The binder in this run covers a patch rich in aromatic side chains, spread across helices, strands and loops of its target, a ChsH2 rubredoxin-like zinc ribbon domain-containing protein from Acidiplasma. The binder is a nanobody, gripping with its three CDR loops and some framework. All structures and binding changes here are computed, not measured.

Target sequence: MNEMEIYSIYKDYFANSMLPYIKCKNCDYSFYYPRNRCPQCGSDKIEIKKSSGTGEIYSYTVFNNSIWAIVSFPEGFRLYMNIDSAGEPDIGKKIKIKFIDGRPYGSC

Starting nanobody: QVQLVETGGGLVQPGGSLRLSCTASGFTDFPEVTTWYRQAPGKQRELVAVIEAMFGTTNYTDSVRGRFTISRDNTKNMVYLQMNSLKPEDTAVYYCNVLMGESWGQGTQVTVSS

Numbering runs sequentially along each chain, with no antibody scheme. Each step mutates the nanobody that is the running best and is compared with it.

In CDR2, Phe55 rests against target Phe14, Arg103 and Pro104. Is the Phe55Leu variant predicted to bind more tightly than the starting design?

Result: No, predicted binding is far weaker. The variant has no reliable docked position. Leucine is still hydrophobic, so the site probably needs the broad, flat face of a ring.

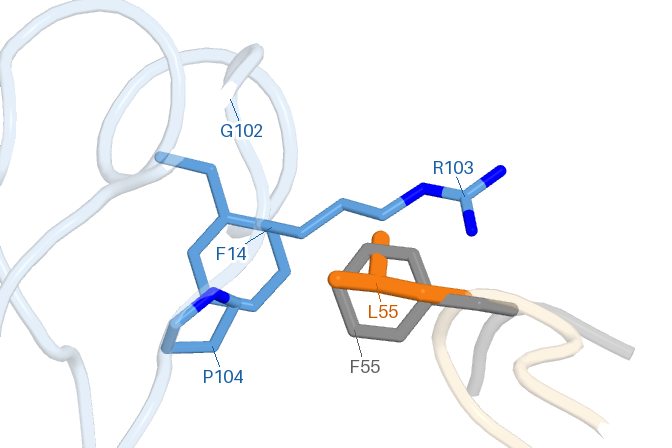
Phe55Leu beside target Phe14, Arg103 and Pro104, with the old side chain gray, the new one orange and the target blue. In every panel, a dashed line is a polar contact in that particular model; the text counts only contacts that most of the models share.

Val33 in CDR1 touches target Trp68 and Tyr80, while Phe55 has the same three partners. Does predicted binding go down with Val33Ser and Phe55Met together?

Result: Yes, sharply. Again the model cannot place the binder with confidence. Losing either the greasy valine or the ring could be responsible.

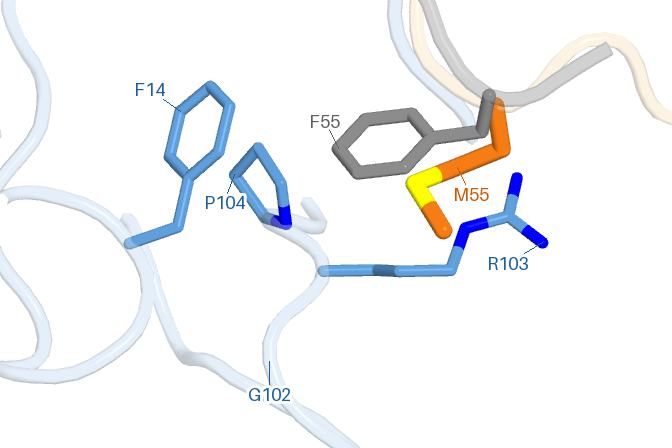
Phe55Met, overlaid on the earlier pose, near target Phe14, Arg103 and Pro104.

CDR1's Phe30 leans on target Tyr33. Glu32 touches target Tyr32, Tyr33, Leu79 and Tyr80, and hydrogen-bonds to the Tyr80 backbone. Would you keep or drop Phe30Leu with Glu32Leu?

Result: Drop it; predicted binding suffers. Leu30 makes no lasting contact, and Leu32 retains only target Tyr32 and Tyr33. The cost cannot be assigned to either mutation alone.

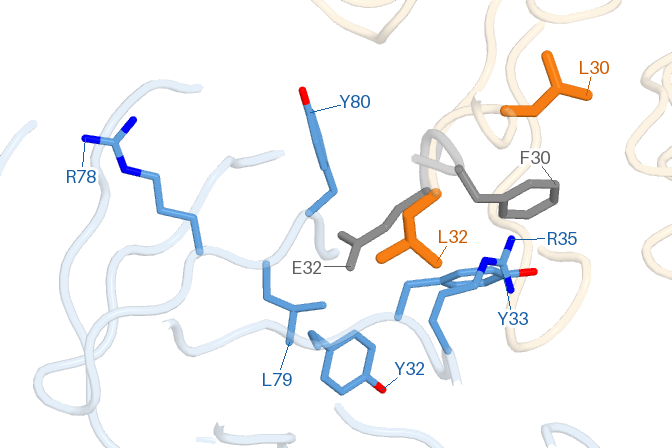
Phe30Leu and Glu32Leu near target Tyr32, Tyr33, Leu79 and Tyr80.

Asp29 in CDR1 only grazes target Arg35 and Pro39, and Val50 in CDR2 sits against target Phe63 and Trp68. Do Asp29Glu and Val50Leu improve modelled binding?

Result: Yes, and this becomes the running best. Glu29, one carbon longer, lies against target Arg35 and forms a salt bridge with it. Leu50 meets the same two rings as valine, perhaps more snugly. Either or both may provide the gain.

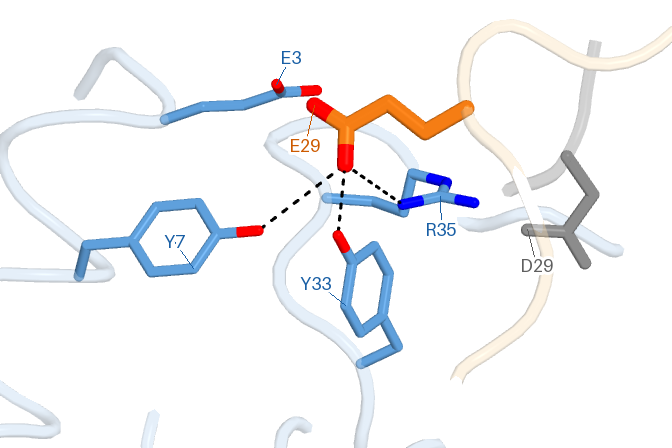
Asp29Glu near target Tyr33 and Arg35, with the old binder overlaid on the new pose.

Phe55 lies on target Phe14, Arg103 and Pro104, and nearby Thr57 touches and hydrogen-bonds to that same arginine. Is Phe55Asn with Thr57Arg a predicted improvement or a regression?

Result: A large predicted regression, with no trustworthy pose. Asparagine gives up the hydrophobic ring, and the new arginine would put a positive charge near target Arg103. Both are plausible liabilities.

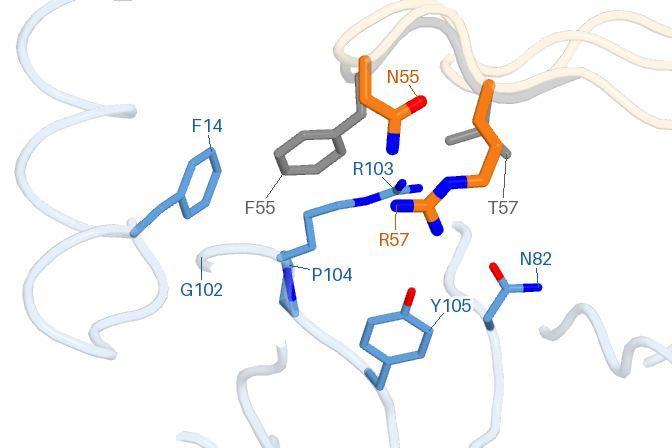
Phe55Asn and Thr57Arg, overlaid on the earlier pose, near target Phe14, Arg103 and Pro104.

Leu50 now contacts target Phe63 and Trp68. Should we expect Leu50Tyr to bind more tightly than the running best?

Result: No, binding is predicted to weaken. Tyrosine keeps both partners and hydrogen-bonds to target Trp68, while Glu29 gains a hydrogen bond to target Tyr29. These additions don't explain a loss, though a rigid ring may fit awkwardly here.

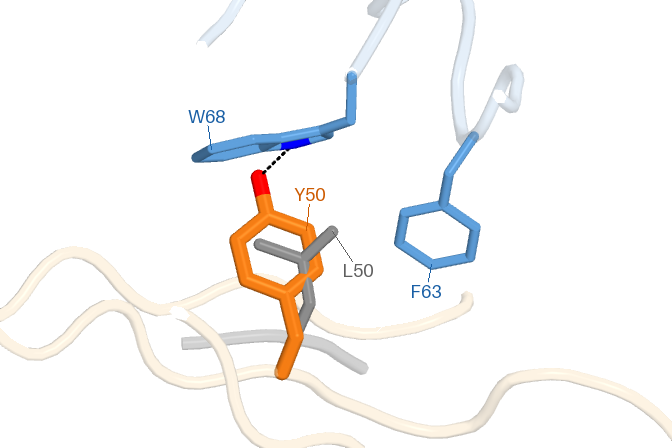
Leu50Tyr beside target Phe63 and Trp68.

Glu29 holds its salt bridge to target Arg35, and Phe55 covers target Phe14, Arg103 and Pro104. Does modelled binding fall after Glu29Arg and Phe55Tyr?

Result: Yes, a long way. Arg29 puts positive charge beside target Arg35. Tyr55 keeps the ring's partners, but binder Ala53 loses target Tyr33 and binder Met54 loses target Tyr10. Repulsion is a likely contributor, although the added hydroxyl may also matter.

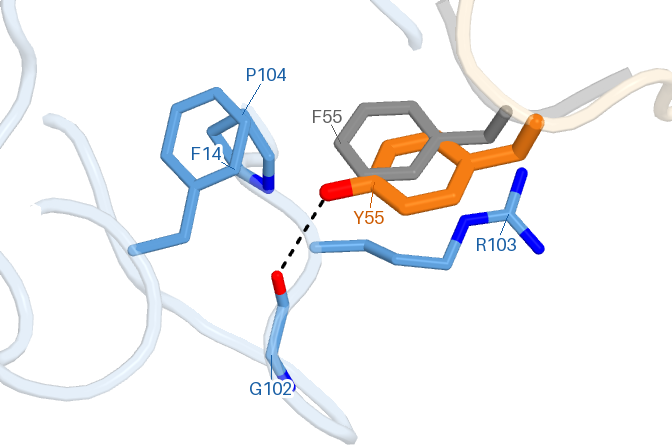
Phe55Tyr beside target Phe14, Arg103 and Pro104.

Met54 in CDR2 nestles among target Tyr7, Tyr10, Phe14, Tyr32, Tyr33 and Pro34. Is Met54Lys one to keep or drop?

Result: Drop it; predicted binding suffers badly. No dependable complex emerges. Lysine is long and flexible like methionine, but burying its charge in this aromatic pocket is probably costly.

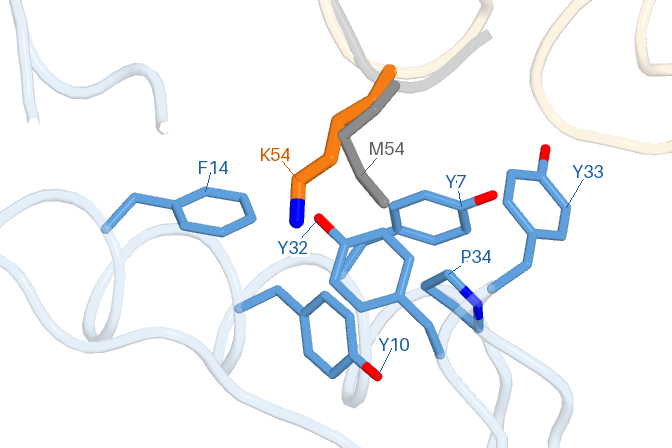
Met54Lys, overlaid on the earlier pose, among target Tyr7, Tyr10, Phe14, Tyr32, Tyr33 and Pro34.

Phe55 still spans target Phe14, Arg103 and Pro104. Does Phe55Val improve predicted binding?

Result: No, it makes predicted binding much worse. Valine reaches only target Arg103. As with leucine, a smaller aliphatic side chain seems unable to stand in for the ring.

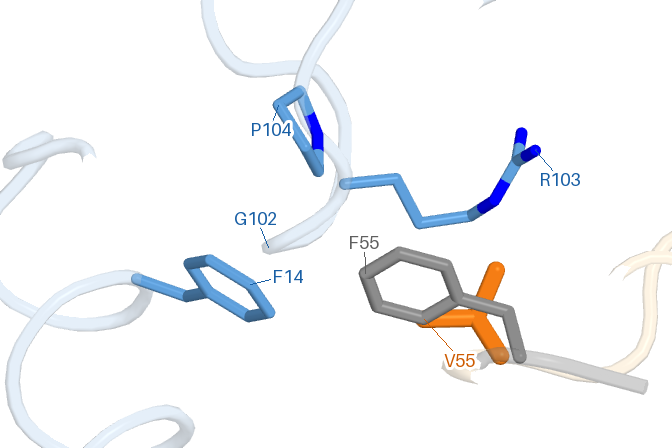
Phe55Val near target Phe14, Arg103 and Pro104.

In CDR3, Met100 stretches across target Ser59, Tyr60, Thr61, Ala69, Ile70 and Tyr80. Does the model see Met100Ile as an improvement or a regression?

Result: A large regression in predicted binding. Isoleucine keeps only target Ser59, Tyr60 and Ile70, and neighboring Leu99 loses its backbone hydrogen bond to target Tyr80. A shorter, branched side chain apparently cannot reach as far into these strands.

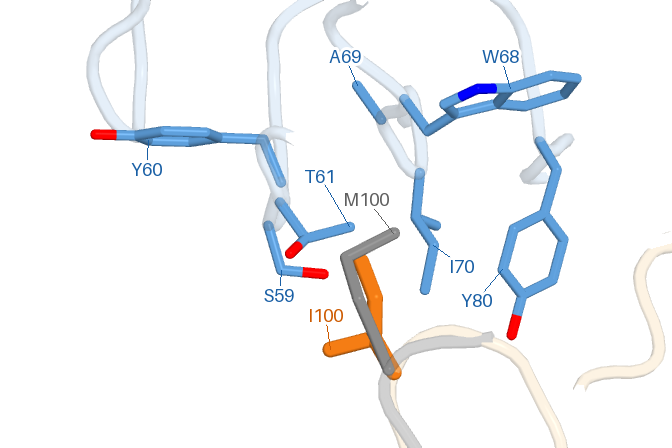
Met100Ile among target Ser59, Tyr60, Thr61, Ala69, Ile70 and Tyr80.

In the running best, Glu32 rests on target Tyr32, Tyr33 and Tyr80. Is Glu32Gly expected to bind more tightly?

Result: Yes, it is predicted to bind more tightly and becomes the running best. Glycine merely brushes target Tyr33 and Tyr80, and binder Ala53 loses target Tyr33, so the contacts don't explain the gain. Removing a partly buried charge or freeing the loop might.

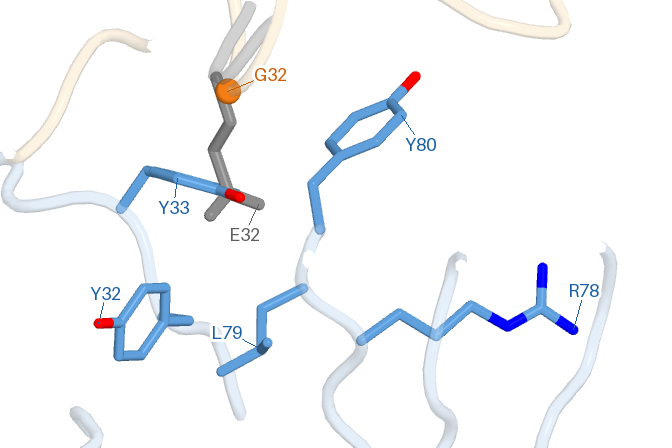
Glu32Gly near target Tyr32, Tyr33 and Tyr80.

Leu99 in CDR3 touches target Thr61, Trp68 and Tyr80, with a backbone hydrogen bond to Tyr80. Does predicted binding go down after Leu99Ile?

Result: Yes, steeply. Isoleucine touches the same residues, but the hydrogen bond disappears and Met100 loses contact with target Tyr80. Changing the side chain's shape may shift the loop and unseat its neighbor.

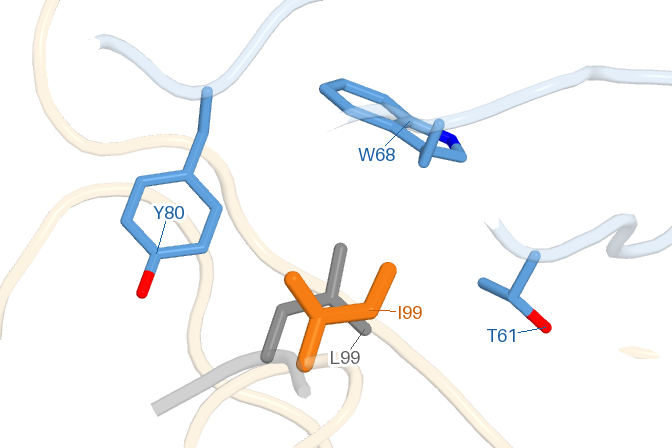
Leu99Ile beside target Thr61, Trp68 and Tyr80.

Phe27 in CDR1 hardly reaches target Arg35, while Met100 lies across the strands bearing target Ser59 to Thr61, Ala69, Ile70 and Tyr80. Keep or drop Phe27Leu with Met100Asn?

Result: Drop it; modelled binding is far worse. Leu27 has no consistent partner, and Asn100 trades broad packing for hydrogen bonds to target Ser59 and Thr61. Thr57 newly touches target Trp68. The lost methionine is the likelier cause, though this pair cannot prove it.

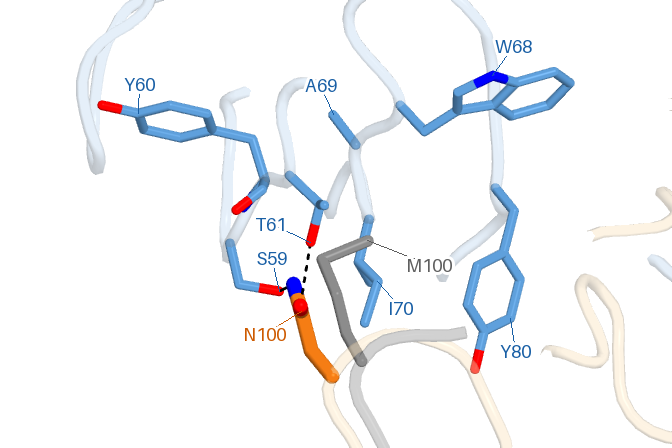
Met100Asn near target Ser59, Tyr60, Thr61, Ile70 and Tyr80.

Gly32 skims target Tyr33 and Tyr80. Asn59 in CDR2 touches target Phe63 and hydrogen-bonds to target Asn64. Do Gly32Leu and Asn59Leu improve computed binding?

Result: No, computed binding is much worse. Leu32 finds no stable contact, and Leu59 keeps target Phe63 but loses the hydrogen bond. Added bulk in CDR1 or the missing polar group could each be to blame.

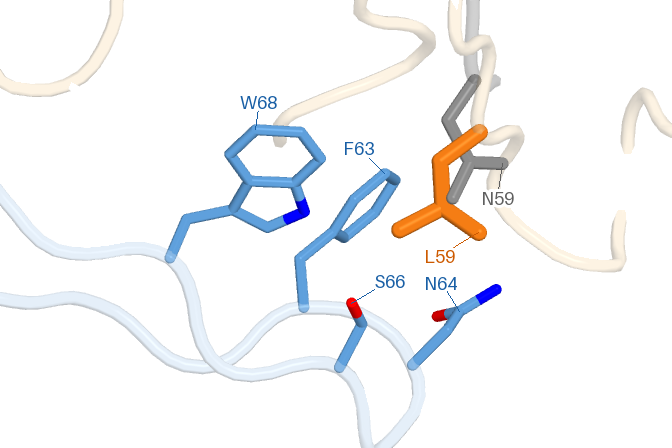
Asn59Leu near target Phe63, Asn64, Ser66 and Trp68.

Leu50 remains against target Phe63 and Trp68. Is Leu50Met a predicted improvement or a regression?

Result: Neither; it is predicted to perform on par, and leucine stays. Methionine touches both rings, suggesting that either medium-sized hydrophobic side chain can fill this space.

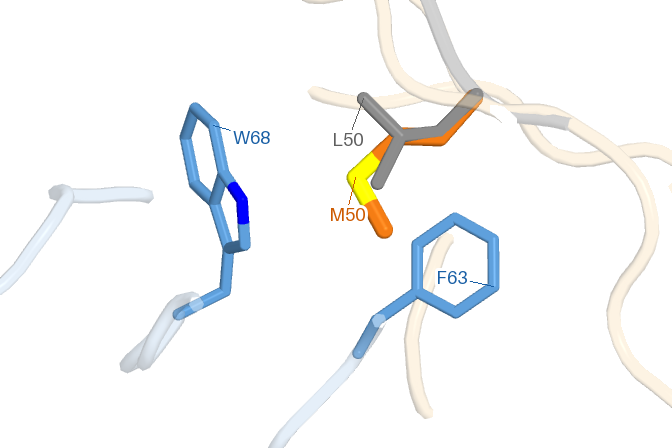
Leu50Met beside target Phe63 and Trp68.

Leu99 still contacts target Thr61, Trp68 and Tyr80, hydrogen-bonding to the last through its backbone. Is Leu99Trp predicted to bind more tightly?

Result: No, predicted binding is far weaker. Tryptophan keeps all of this and adds target Ile70. Thr57 also gains target Trp68, and Asn59 a hydrogen bond to target Ser66. But Met100 loses target Ala69 and Tyr80, so, as with isoleucine, disturbing the methionine may be the problem.

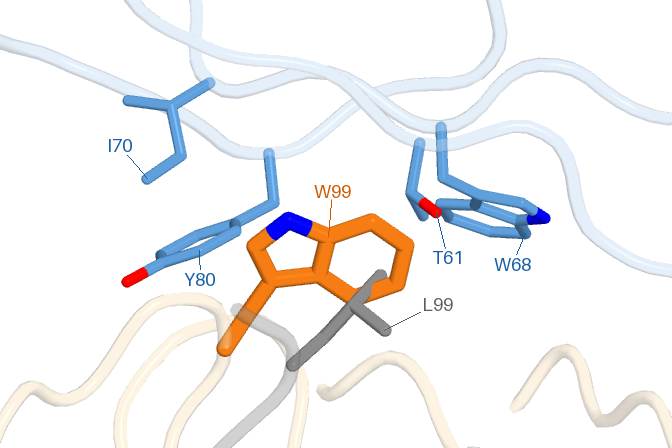
Leu99Trp among target Thr61, Trp68, Ile70 and Tyr80.

Thr57 hydrogen-bonds to target Arg103, while Asn59 touches target Phe63 and hydrogen-bonds to target Asn64. Does predicted binding go down with Thr57Leu and Asn59Gln?

Result: No, it goes up, and both mutations are kept. Leu57 replaces the hydrogen bond with packing against target Arg103. Gln59 lies against target Phe63 and Trp68 and now hydrogen-bonds to Ser66 and Trp68. Its extra reach may help, but the two effects cannot be separated.

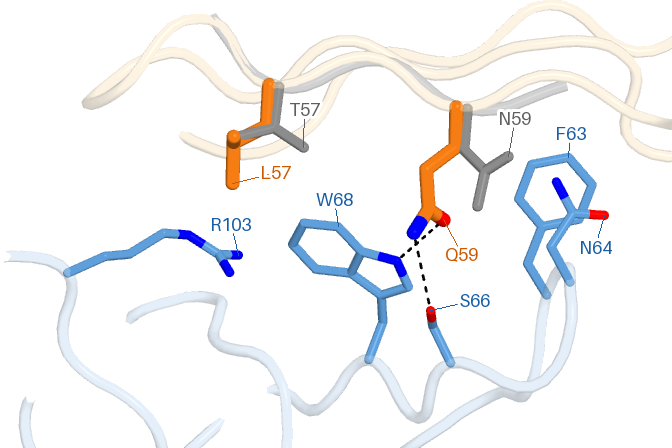
Thr57Leu and Asn59Gln near target Phe63, Asn64, Ser66, Trp68 and Arg103.

The best design overall carries Asp29Glu, Glu32Gly, Val50Leu, Thr57Leu and Asn59Gln. It is predicted to bind far better than the start, with a confidently modelled interface.

Final nanobody: QVQLVETGGGLVQPGGSLRLSCTASGFTEFPGVTTWYRQAPGKQRELVALIEAMFGLTQYTDSVRGRFTISRDNTKNMVYLQMNSLKPEDTAVYYCNVLMGESWGQGTQVTVSS

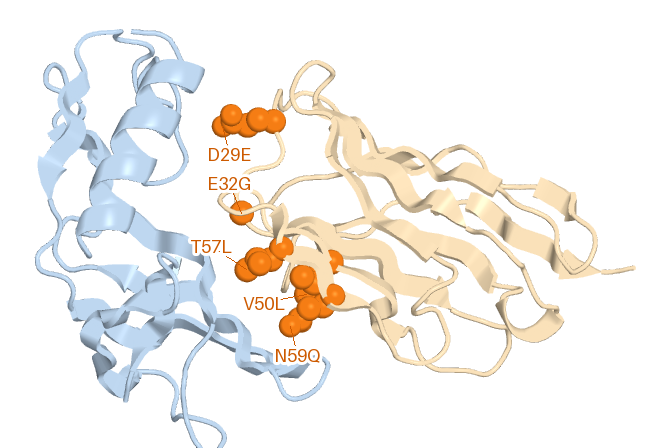
The whole final complex, with the target pale blue, the binder pale orange and side chains that differ from the start as orange spheres.

For this target, the predictions favor closely fitted hydrophobic anchors. Binder Met54 fills the aromatic pocket, and Phe55 lays its ring against target Phe14, Arg103 and Pro104. Leu99 and Met100 hold the strands around target Tyr80, while leucine or methionine at binder position 50 covers target Phe63 and Trp68.

Around those anchors, the predictions favor a tiny glycine at binder position 32. They also favor Glu29 facing target Arg35, Leu57 against target Arg103, and a polar Gln59 reaching target Ser66 and Trp68, although each of these three arrived with a second mutation.

They argue against a charge at binder position 54, smaller side chains at 55, tyrosine at 50, reshaping 99 or 100, and probably positive charges next to the target's arginines. Extra contacts are no guarantee of better predicted binding, especially when they come at an anchor's expense.